# Mutating a nanobody against a Solirubrobacter acetyltransferase

The target was an acetyltransferase (GNAT) family protein from Solirubrobacter.

Target sequence: MFNQLTRRKEIPVTHSTLRIRQARHSDAAALERLAALDSSRMPHGDVLLAEVGDELWAALSLDDGHAVADPLRPSADAVLLLGQRGRQLRRRARRGAHARLRFA

Starting nanobody sequence: EVQLVESGGGVVQPGRSLRLSCAASGFNISKYNMHWVRQAPGKGLEWIGNINTEGRKYYNPSLKSLVTISRDDSTNTLYLQMNSLRAEDTAIYYCARKEKNLPQLDYWGKGTLVTVSS

Predicted complex (target, then binder):
Amino acid sequence: MFNQLTRRKEIPVTHSTLRIRQARHSDAAALERLAALDSSRMPHGDVLLAEVGDELWAALSLDDGHAVADPLRPSADAVLLLGQRGRQLRRRARRGAHARLRFA
Amino acid sequence: EVQLVESGGGVVQPGRSLRLSCAASGFNISKYNMHWVRQAPGKGLEWIGNINTEGRKYYNPSLKSLVTISRDDSTNTLYLQMNSLRAEDTAIYYCARKEKNLPQLDYWGKGTLVTVSS
């Protein structure tokens, strides 16, 4: 709930259902909203998403590392995990096939 | 000390307009992404929109035609203009600052109540 002081609003968090997956074209609207929430440009190229339950909390471009996150959620761990996963996938891509999905 | 103080709330009739202010102290609002968020009675937080350090504005699509965010760097004040107010716009309205290097809003005001009632 809100504190009496000028503080970040806290929301209870469970992290047991965090999922990381690659974006599909059907995610474009959710990504656009997420980028707007973060006052930021859309991530371009191959994009990873971090979801908690059914909610999109963060996204990361594999091309340039640009990340956006929902500032109304406790998204810091999701952003960290996206970064770790992104590094793993970039190593894998150097060895093998290119990612199958691109955003402009 | 970082502080955000909202003002301009009150009771207004449906169809009217209202401008809210958020006076910031302890930091320069032109250097941070600044947000408006509201909470209707018994409901969760609803994002209204933001203005970034370059002056670009982003809005909740469901509210885009009804609201305008602006700021005055010389008075360090953020504004929310609301038009064509409806009963469902009754809420506590908060301004908040986005932290530069973390994905969260780090300071919030105490809010100002807007009641839309005939």
């Amino acid at each position: 709930m809100f504190n009496q002081l000028t503080r970040r609003k806290e929301i209870p968090v469970t992290h047991s259902t965090l999922r990381i997956r690659q974006a599909r074209h059907s995610d474009a609207a959710a990504l656009e909203r997420l980028a707007a929430l973060d006052s930021s440009r859309m991530p371009h190229g191959d994009v990873l998403l971090a979801e908690v339950g059914d909610e999109l909390w963060a996204a990361l471009s594999l091309d340039d590392g640009h990340a956006v996150a929902d500032p109304l959620r406790p998204s810091a761990d999701a952003v960290l995990l996206l970064g770790q996963r992104g590094r793993q996938l970039r190593r894998r891509a150097r060895r093998g096939a290119h990612a199958r999905l691109r955003f402009a | 000390e970082v502080q955000l103080v909202e003002s301009g709330g009150g009771v207004v009739q449906p169809g009217r307009s209202l401008r809210l202010s958020c006076a910031a102290s302890g930091f320069n609002i032109s250097k941070y992404n600044m947000h408006w968020v509201r909470q209707a009675p018994g409901k969760g937080l609803e994002w209204i929109g933001n203005i970034n350090t370059e002056g670009r504005k982003y809005y909740n699509p469901s509210l885009k035609s009804l609201v305008t965010i602006s700021r005055d760097d010389s008075t360090n004040t953020l504004y929310l203009q609301m038009n064509s107010l409806r009963a469902e716009d009754t809420a506590i309205y908060y301004c908040a600052r986005k932290e530069k290097n973390l994905p969260q809003l780090d300071y919030w005001g105490k809010g100002t109540l807007v009641t839309v009632s005939s």

Every structure and binding outcome described here was computed, and none was measured.

Round 1. Asn52→His, in the binder's CDR2 (numbering is sequential along each chain): predicted binding deteriorated sharply versus the incumbent, which was then the starting design. Asn52 had only grazed target Ser39, yet with histidine the binder could not be placed reliably on the target. So light a contact does not explain the loss, although the larger ring may have lacked room.

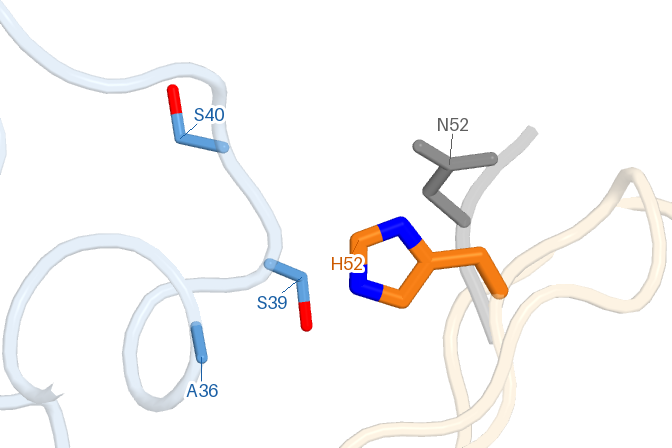
Binder Asn52→His, with the old side chain in gray, the new one in orange, and target Ala36, Ser39 and Ser40 in blue. Here and below, any dashes link polar atoms that lie close in one sampled model; the description keeps to bonds found in a majority of the models.

Round 2. The binder bearing Leu105→Asp in CDR3 was predicted to underperform the incumbent by a wide margin. Leucine had rested against target Pro71, whereas the mutant had no dependable binding pose. A proline ring offers a nonpolar surface, so a carboxylate buried there would probably give up its water with little in return.

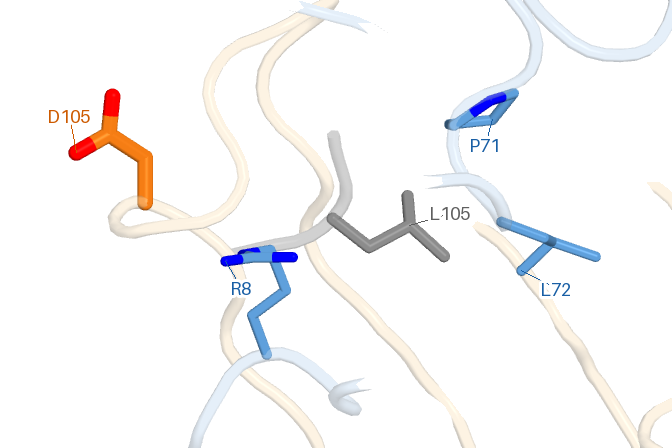
Binder Leu105→Asp, overlaid on the earlier design's pose, with target Arg8, Pro71 and Leu72.

Round 3. What Leu105→Ser did to predicted binding was weaken it greatly. With the leucine that had covered target Pro71 gone, the binder again found no convincing position. Serine is uncharged, which suggests that charge was not the whole problem with aspartate and that this site needed a nonpolar side chain.

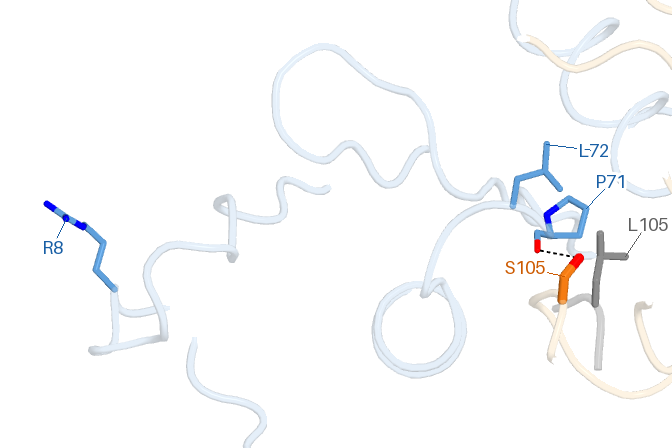
Binder Leu105→Ser, with target Arg8, Pro71 and Leu72.

Round 4. Tyr58→Met within the binder's CDR2 strongly disfavored modelled binding. The tyrosine had lain against target Ala36 and Ser39, and no trustworthy pose emerged with methionine. A flexible chain was probably a poor substitute for a flat, rigid ring against these small residues.

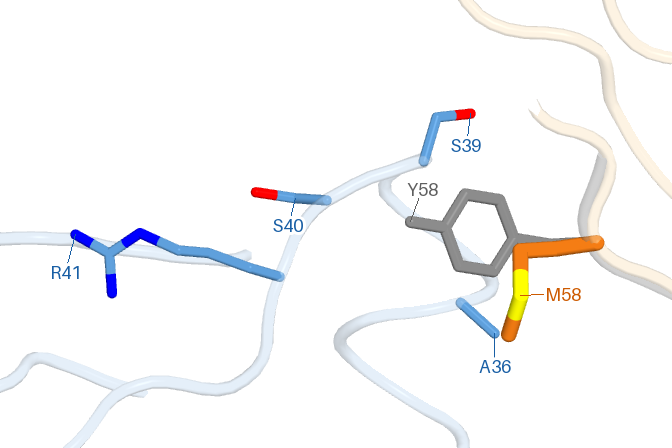
Binder Tyr58→Met, overlaid on the earlier design's pose, with target Ala36, Ser39, Ser40 and Arg41.

Round 5. With Asn33→Arg made in CDR1 and Pro103→Val in CDR3, the binder was expected to bind about as well as the incumbent. Arg33 kept the contact with target Ser39 and reached target Asp38, forming a salt bridge and a hydrogen bond to its backbone. Val103 retained proline's contacts with target Ser75 and Ala76 but not Ala69 or Val79, while binder Gln104 gained a hydrogen bond to the backbone of target Arg73. Gains and losses may have cancelled, and neither mutation was kept.

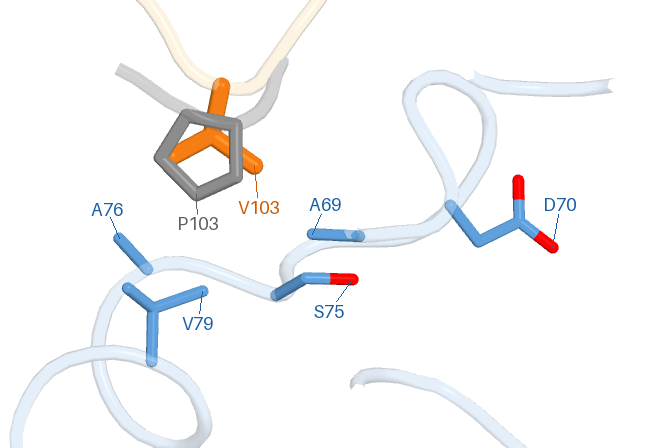
Binder Pro103→Val, with target Ala69, Asp70, Ser75, Ala76 and Val79.

Round 6. Asn50→Glu in CDR2: a far worse binder, by prediction. Asn50 had hydrogen-bonded to the backbone of target Ala36 and Leu37, near the end of a helix, and to Ser39, against which it also packed. The mutant's placement was uncertain. An amide can both donate and accept hydrogen bonds, whereas the longer, charged glutamate only accepts, so it probably could not sustain this network.

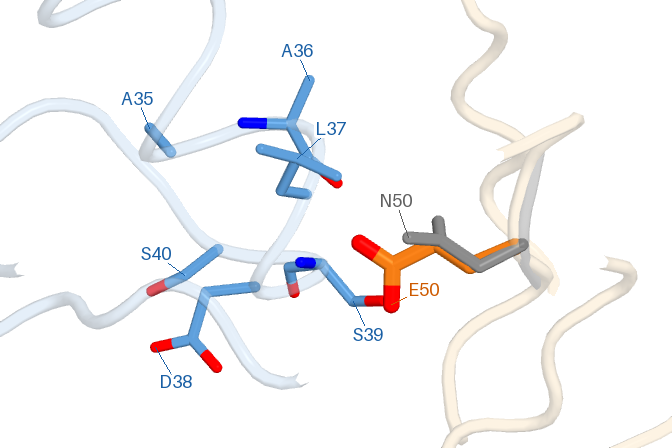
Binder Asn50→Glu, overlaid on the earlier design's pose, with target Ala36, Leu37, Asp38 and Ser39.

Round 7. Tyr58→Leu in CDR2 with Asp106→Glu in CDR3: computed binding deteriorated steeply versus the incumbent. Binder Tyr58 had contacted target Ala36 and Ser39, while Asp106 had no lasting partner on the target. The double mutant gave no reliable pose. Loss of the ring was the likelier cause, though this round alone could not separate the mutations.

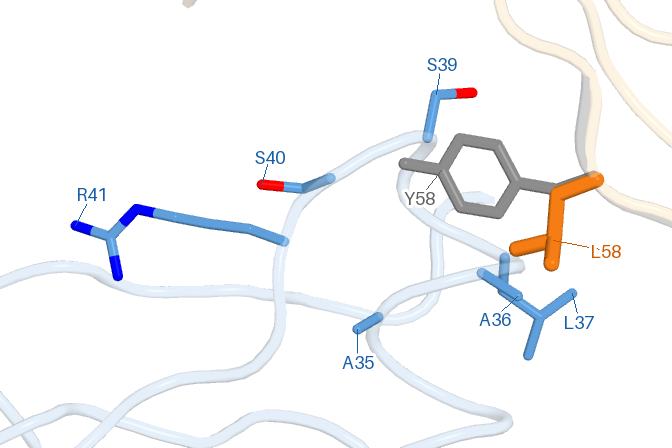
Binder Tyr58→Leu, overlaid on the earlier design's pose, with target Ala36, Leu37, Ser39 and Ser40.

Round 8. The binder bearing Asn50→Trp in CDR2 and Tyr107→His in CDR3 underperformed the incumbent in the prediction. Its position on the target was left in doubt. A bulky indole would hardly reproduce asparagine's hydrogen bonds to target Ala36, Leu37 and Ser39. Binder Tyr107 had made no consistent target contact, but its replacement may also have mattered.

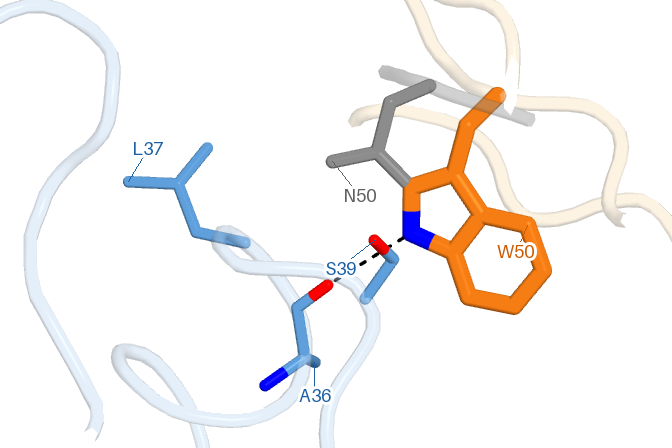
Binder Asn50→Trp, with target Ala36, Leu37 and Ser39.

Round 9. What Leu105→Val in CDR3 did to predicted binding was strengthen it, and this design became the incumbent. Valine preserved the packing against target Pro71 and added a hydrogen bond between their backbones. Binder Lys98 now touched Pro71 too, and binder Gln104 met target Pro74, although binder Pro103 let go of target Ala69 and Val79. Valine is nonpolar, unlike aspartate or serine, and shorter than leucine, so it may have let the main chains approach while still covering the proline.

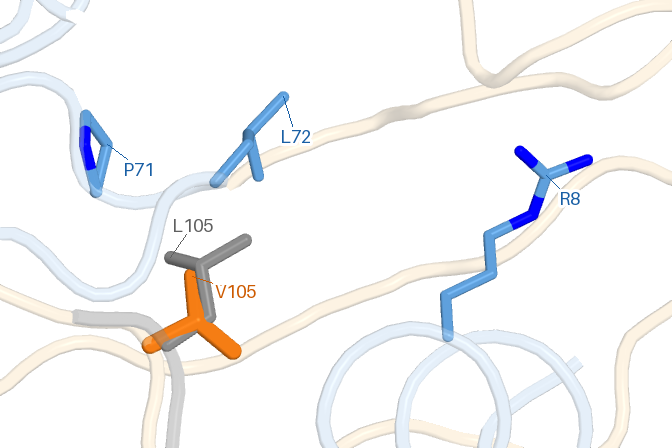
Binder Leu105→Val, with target Arg8, Pro71 and Leu72.

Round 10. Gln104→Phe within the binder's CDR3 heavily disfavored predicted binding. Glutamine had lain along target Arg73 and Pro74 and hydrogen-bonded to the backbone of Ser75 and Ala76, whereas phenylalanine merely brushed target Pro71. Binder Asn52 also lost a hydrogen bond to the backbone of target Ser39. Backbone groups at the start of a helix often need polar partners, which may be why a phenyl ring suited this site so poorly.

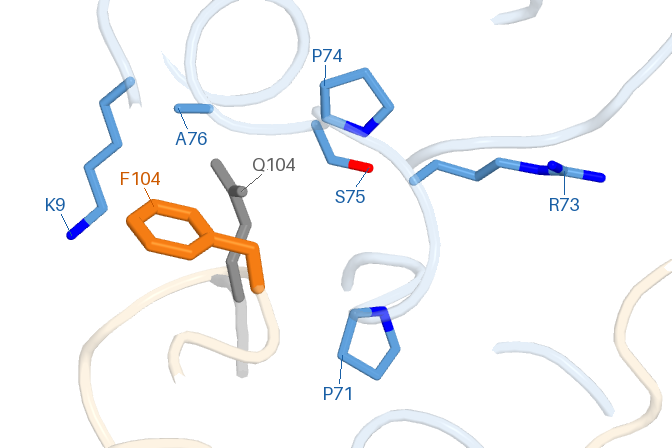
Binder Gln104→Phe, with target Pro71, Arg73, Pro74, Ser75 and Ala76.

Round 11. With Asn33→Val made in CDR1 and Pro103→Val in CDR3, the binder was expected to bind better, and both were carried forward. Val33 sat against target Ser39 as asparagine had, and Val103 added target Val79 to the existing contacts with Ser75 and Ala76. The salt bridge from binder Lys98 to target Asp38 disappeared, as did the hydrogen bond from binder Asn52 to the backbone of target Ser39. Nonpolar packing may have outweighed these losses, but neither valine could be credited separately.

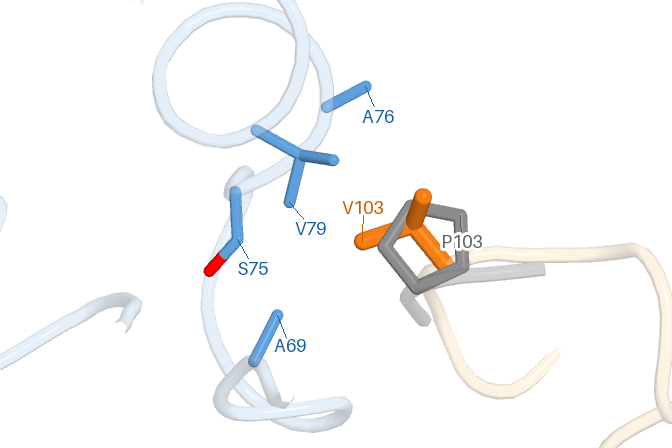
Binder Pro103→Val, with target Ala69, Ser75, Ala76 and Val79.

Round 12. Tyr58→Thr in CDR2: a worse binder, as modelled. Threonine still reached target Ala36 but no longer Ser39, and the binder moved on the target. Binder Asn50 lost its hydrogen bond and packing with Ser39, although binder Gln104 gained a hydrogen bond to the backbone of target Ala76. The tyrosine ring may therefore have helped to hold neighboring contacts in register.

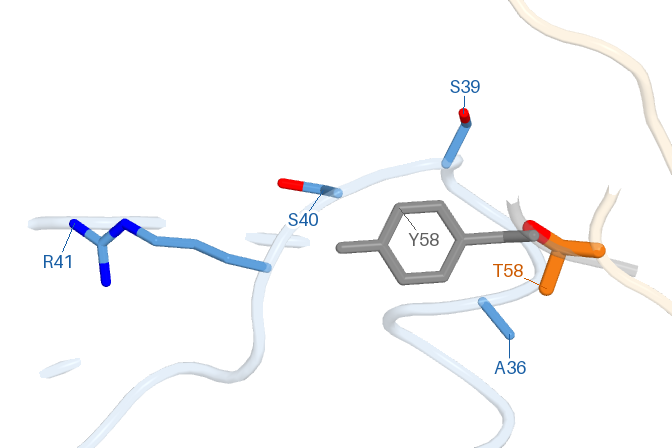
Binder Tyr58→Thr, with target Ala36, Ser39, Ser40 and Arg41.

Round 13. Asn52→Lys in CDR2: predicted binding deteriorated severely versus the incumbent. Where asparagine had only skimmed target Ser39, lysine pressed against it and hydrogen-bonded to its backbone. However, the binder was displaced: its Val33 and Asn50 stopped packing against Ser39, and Asn50 lost its hydrogen bond to the backbone of target Ala36. Together with the histidine result, this suggested that a larger residue here disturbed its neighbors.

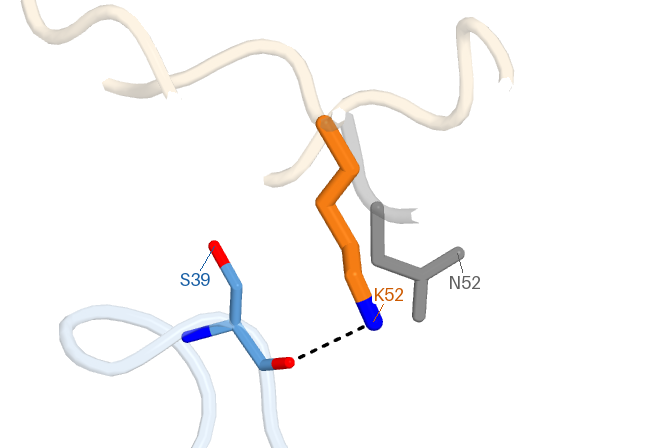
Binder Asn52→Lys, with target Ser39.

Round 14. The binder bearing Asn50→Ser and Ile51→Thr in CDR2 was predicted to underperform the incumbent. Ser50 kept a hydrogen bond to target Ser39 but lost the packing there and the bonds to the backbone of target Ala36 and Leu37. Binder Val33 also parted from Ser39, while binder Tyr58 gained a hydrogen bond to that residue's backbone. Serine was probably too short to span the site. Binder position 51 made no regular target contact before or after, though an indirect effect remained possible.

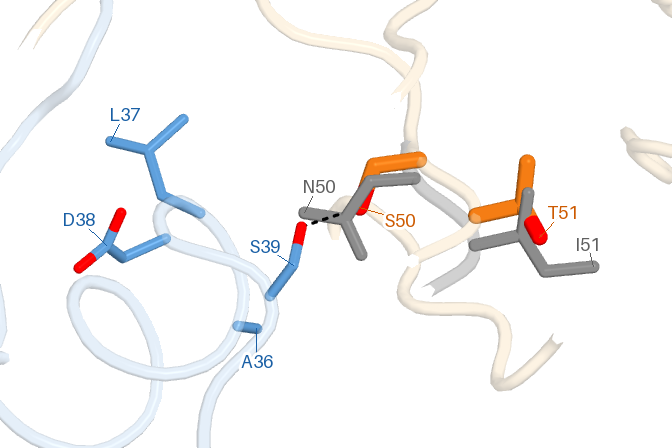
Binder Asn50→Ser and Ile51→Thr, with target Ala36, Leu37, Asp38 and Ser39.

Round 15. What Val103→Ala in CDR3 did to computed binding was weaken it drastically. Valine had covered target Ser75, Ala76 and Val79, whereas alanine reached only Ser75. Binder Lys98 also lost its packing with target Pro71, and binder Gln104 its packing with target Arg73. This helical patch apparently needed more nonpolar bulk than a methyl group could supply.

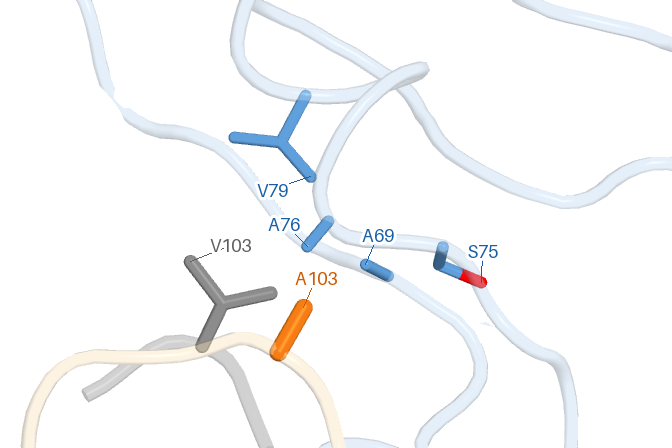
Binder Val103→Ala, with target Ala69, Ser75, Ala76 and Val79.

Round 16. Val33→Leu within CDR1, together with Ile51→Gln within CDR2, disfavored modelled binding. Leucine touched target Ser39 as valine had, and neither residue at binder position 51 engaged the target steadily. The binder nevertheless settled differently, and its Asn50 lost both hydrogen bonding and packing with Ser39. Either the longer leucine or the polar replacement for isoleucine could have caused the movement.

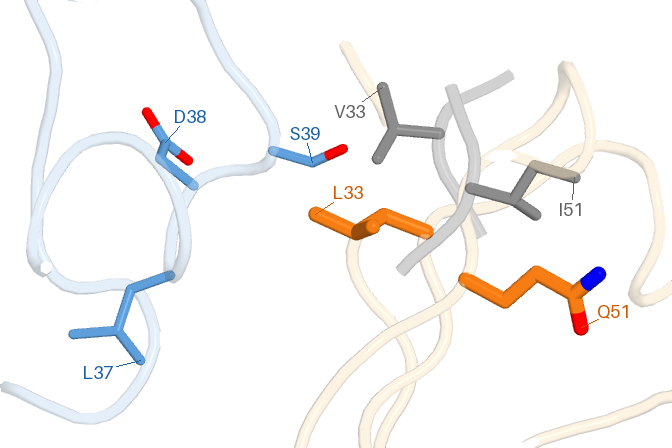
Binder Val33→Leu and Ile51→Gln, with target Leu37, Asp38 and Ser39.

Round 17. With His35→Ile made in CDR1 and Val105→Met in CDR3, the binder was expected to bind far worse. His35 had lightly touched target Leu37 and Pro71, and isoleucine grazed only the latter. Met105 lay against target Pro71 and Leu72 but lacked valine's backbone hydrogen bond. Binder Trp47 exchanged target Leu72 for target Arg33, and binder Asn50 stopped packing against target Ser39. The result fitted a preference for a compact nonpolar residue at 105, although the two effects were not separated.

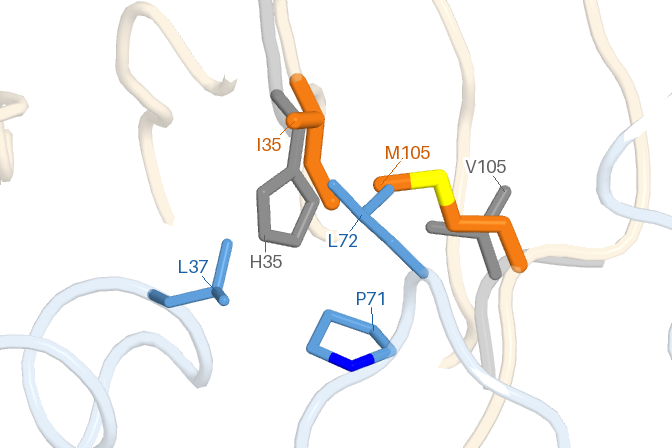
Binder Val105→Met and His35→Ile, with target Leu37, Pro71 and Leu72.

Round 18. Glu54→Asp in CDR2: a better binder by prediction, and the new incumbent. Neither side chain made a persistent contact with the target, but nearby binder Asn52 gained a hydrogen bond to the backbone of target Ser39. Direct contacts did not explain the improvement. The shorter side chain may have favored a loop shape that positioned Asn52 better.

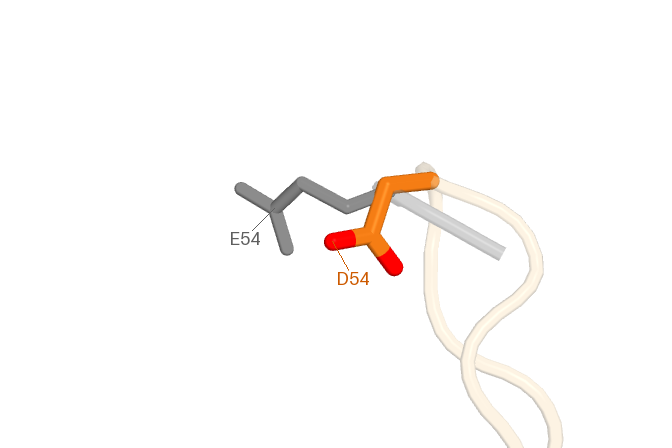
Binder Glu54→Asp, with no target residue near enough to be drawn.

Round 19. Tyr58→Leu, this time alone: predicted binding deteriorated greatly versus the incumbent. Without the ring that had rested on target Ala36 and Ser39, the binder had no credible pose. Taken with methionine and threonine, leucine suggested that this position depended on tyrosine's shape, or perhaps its hydroxyl, and that hydrophobicity alone was not enough.

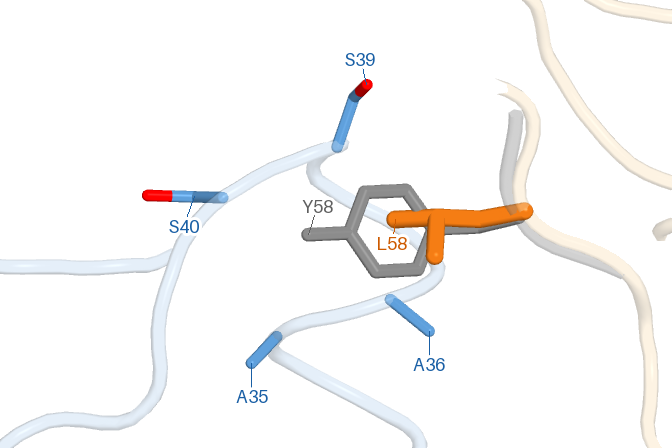
Binder Tyr58→Leu, overlaid on the earlier design's pose, with target Ala35, Ala36, Ser39 and Ser40.

The best design overall was the incumbent from round 18, carrying Asn33→Val, Glu54→Asp, Pro103→Val and Leu105→Val. It was predicted to bind far better than the starting nanobody, and its interface was modelled with confidence.

Final nanobody sequence: EVQLVESGGGVVQPGRSLRLSCAASGFNISKYVMHWVRQAPGKGLEWIGNINTDGRKYYNPSLKSLVTISRDDSTNTLYLQMNSLRAEDTAIYYCARKEKNLVQVDYWGKGTLVTVSS

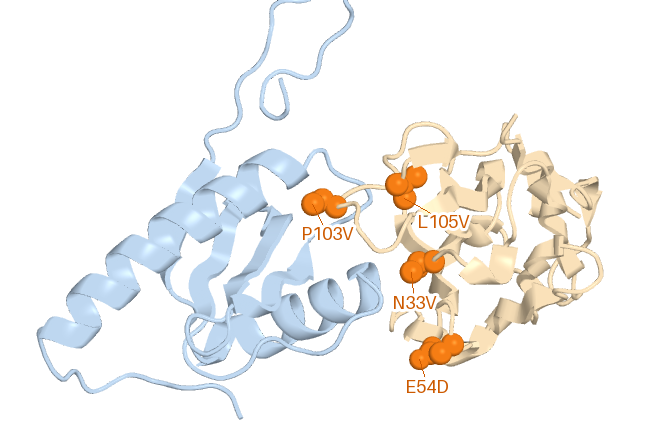
The whole final complex, with the target in pale blue, the binder in pale orange, and the side chains that differ from the start as orange spheres.

The predictions favored a binder that gripped two stretches of this target. Against target Ala36 to Ser39, they favored small amides at binder positions 50 and 52 for hydrogen bonding, and tyrosine at 58 for packing. Valine fitted at binder position 33, though it was never tested alone, and aspartate was preferred to glutamate at 54, apparently through an indirect effect.

Against target Pro71 to Val79, they favored compact nonpolar residues on either side of a polar one in CDR3. Binder Val103 covered the target helix, Gln104 hydrogen-bonded to the backbone of target Arg73, Ser75 and Ala76, and Val105 met target Pro71 through both packing and a backbone hydrogen bond. The binder's framework residues Val37, Trp47 and Trp108, which were never mutated, gathered around target Leu72, with Trp47 also reaching target Ala36 and Leu37.

The predictions disfavored larger residues at binder position 52, every replacement tried for Asn50 or Tyr58, alanine at 103, phenylalanine at 104, and polar or charged residues at 105. Overall, they favored modest changes in side-chain size that preserved the hydrogen bonds from Asn50 and Gln104 to the target's backbone.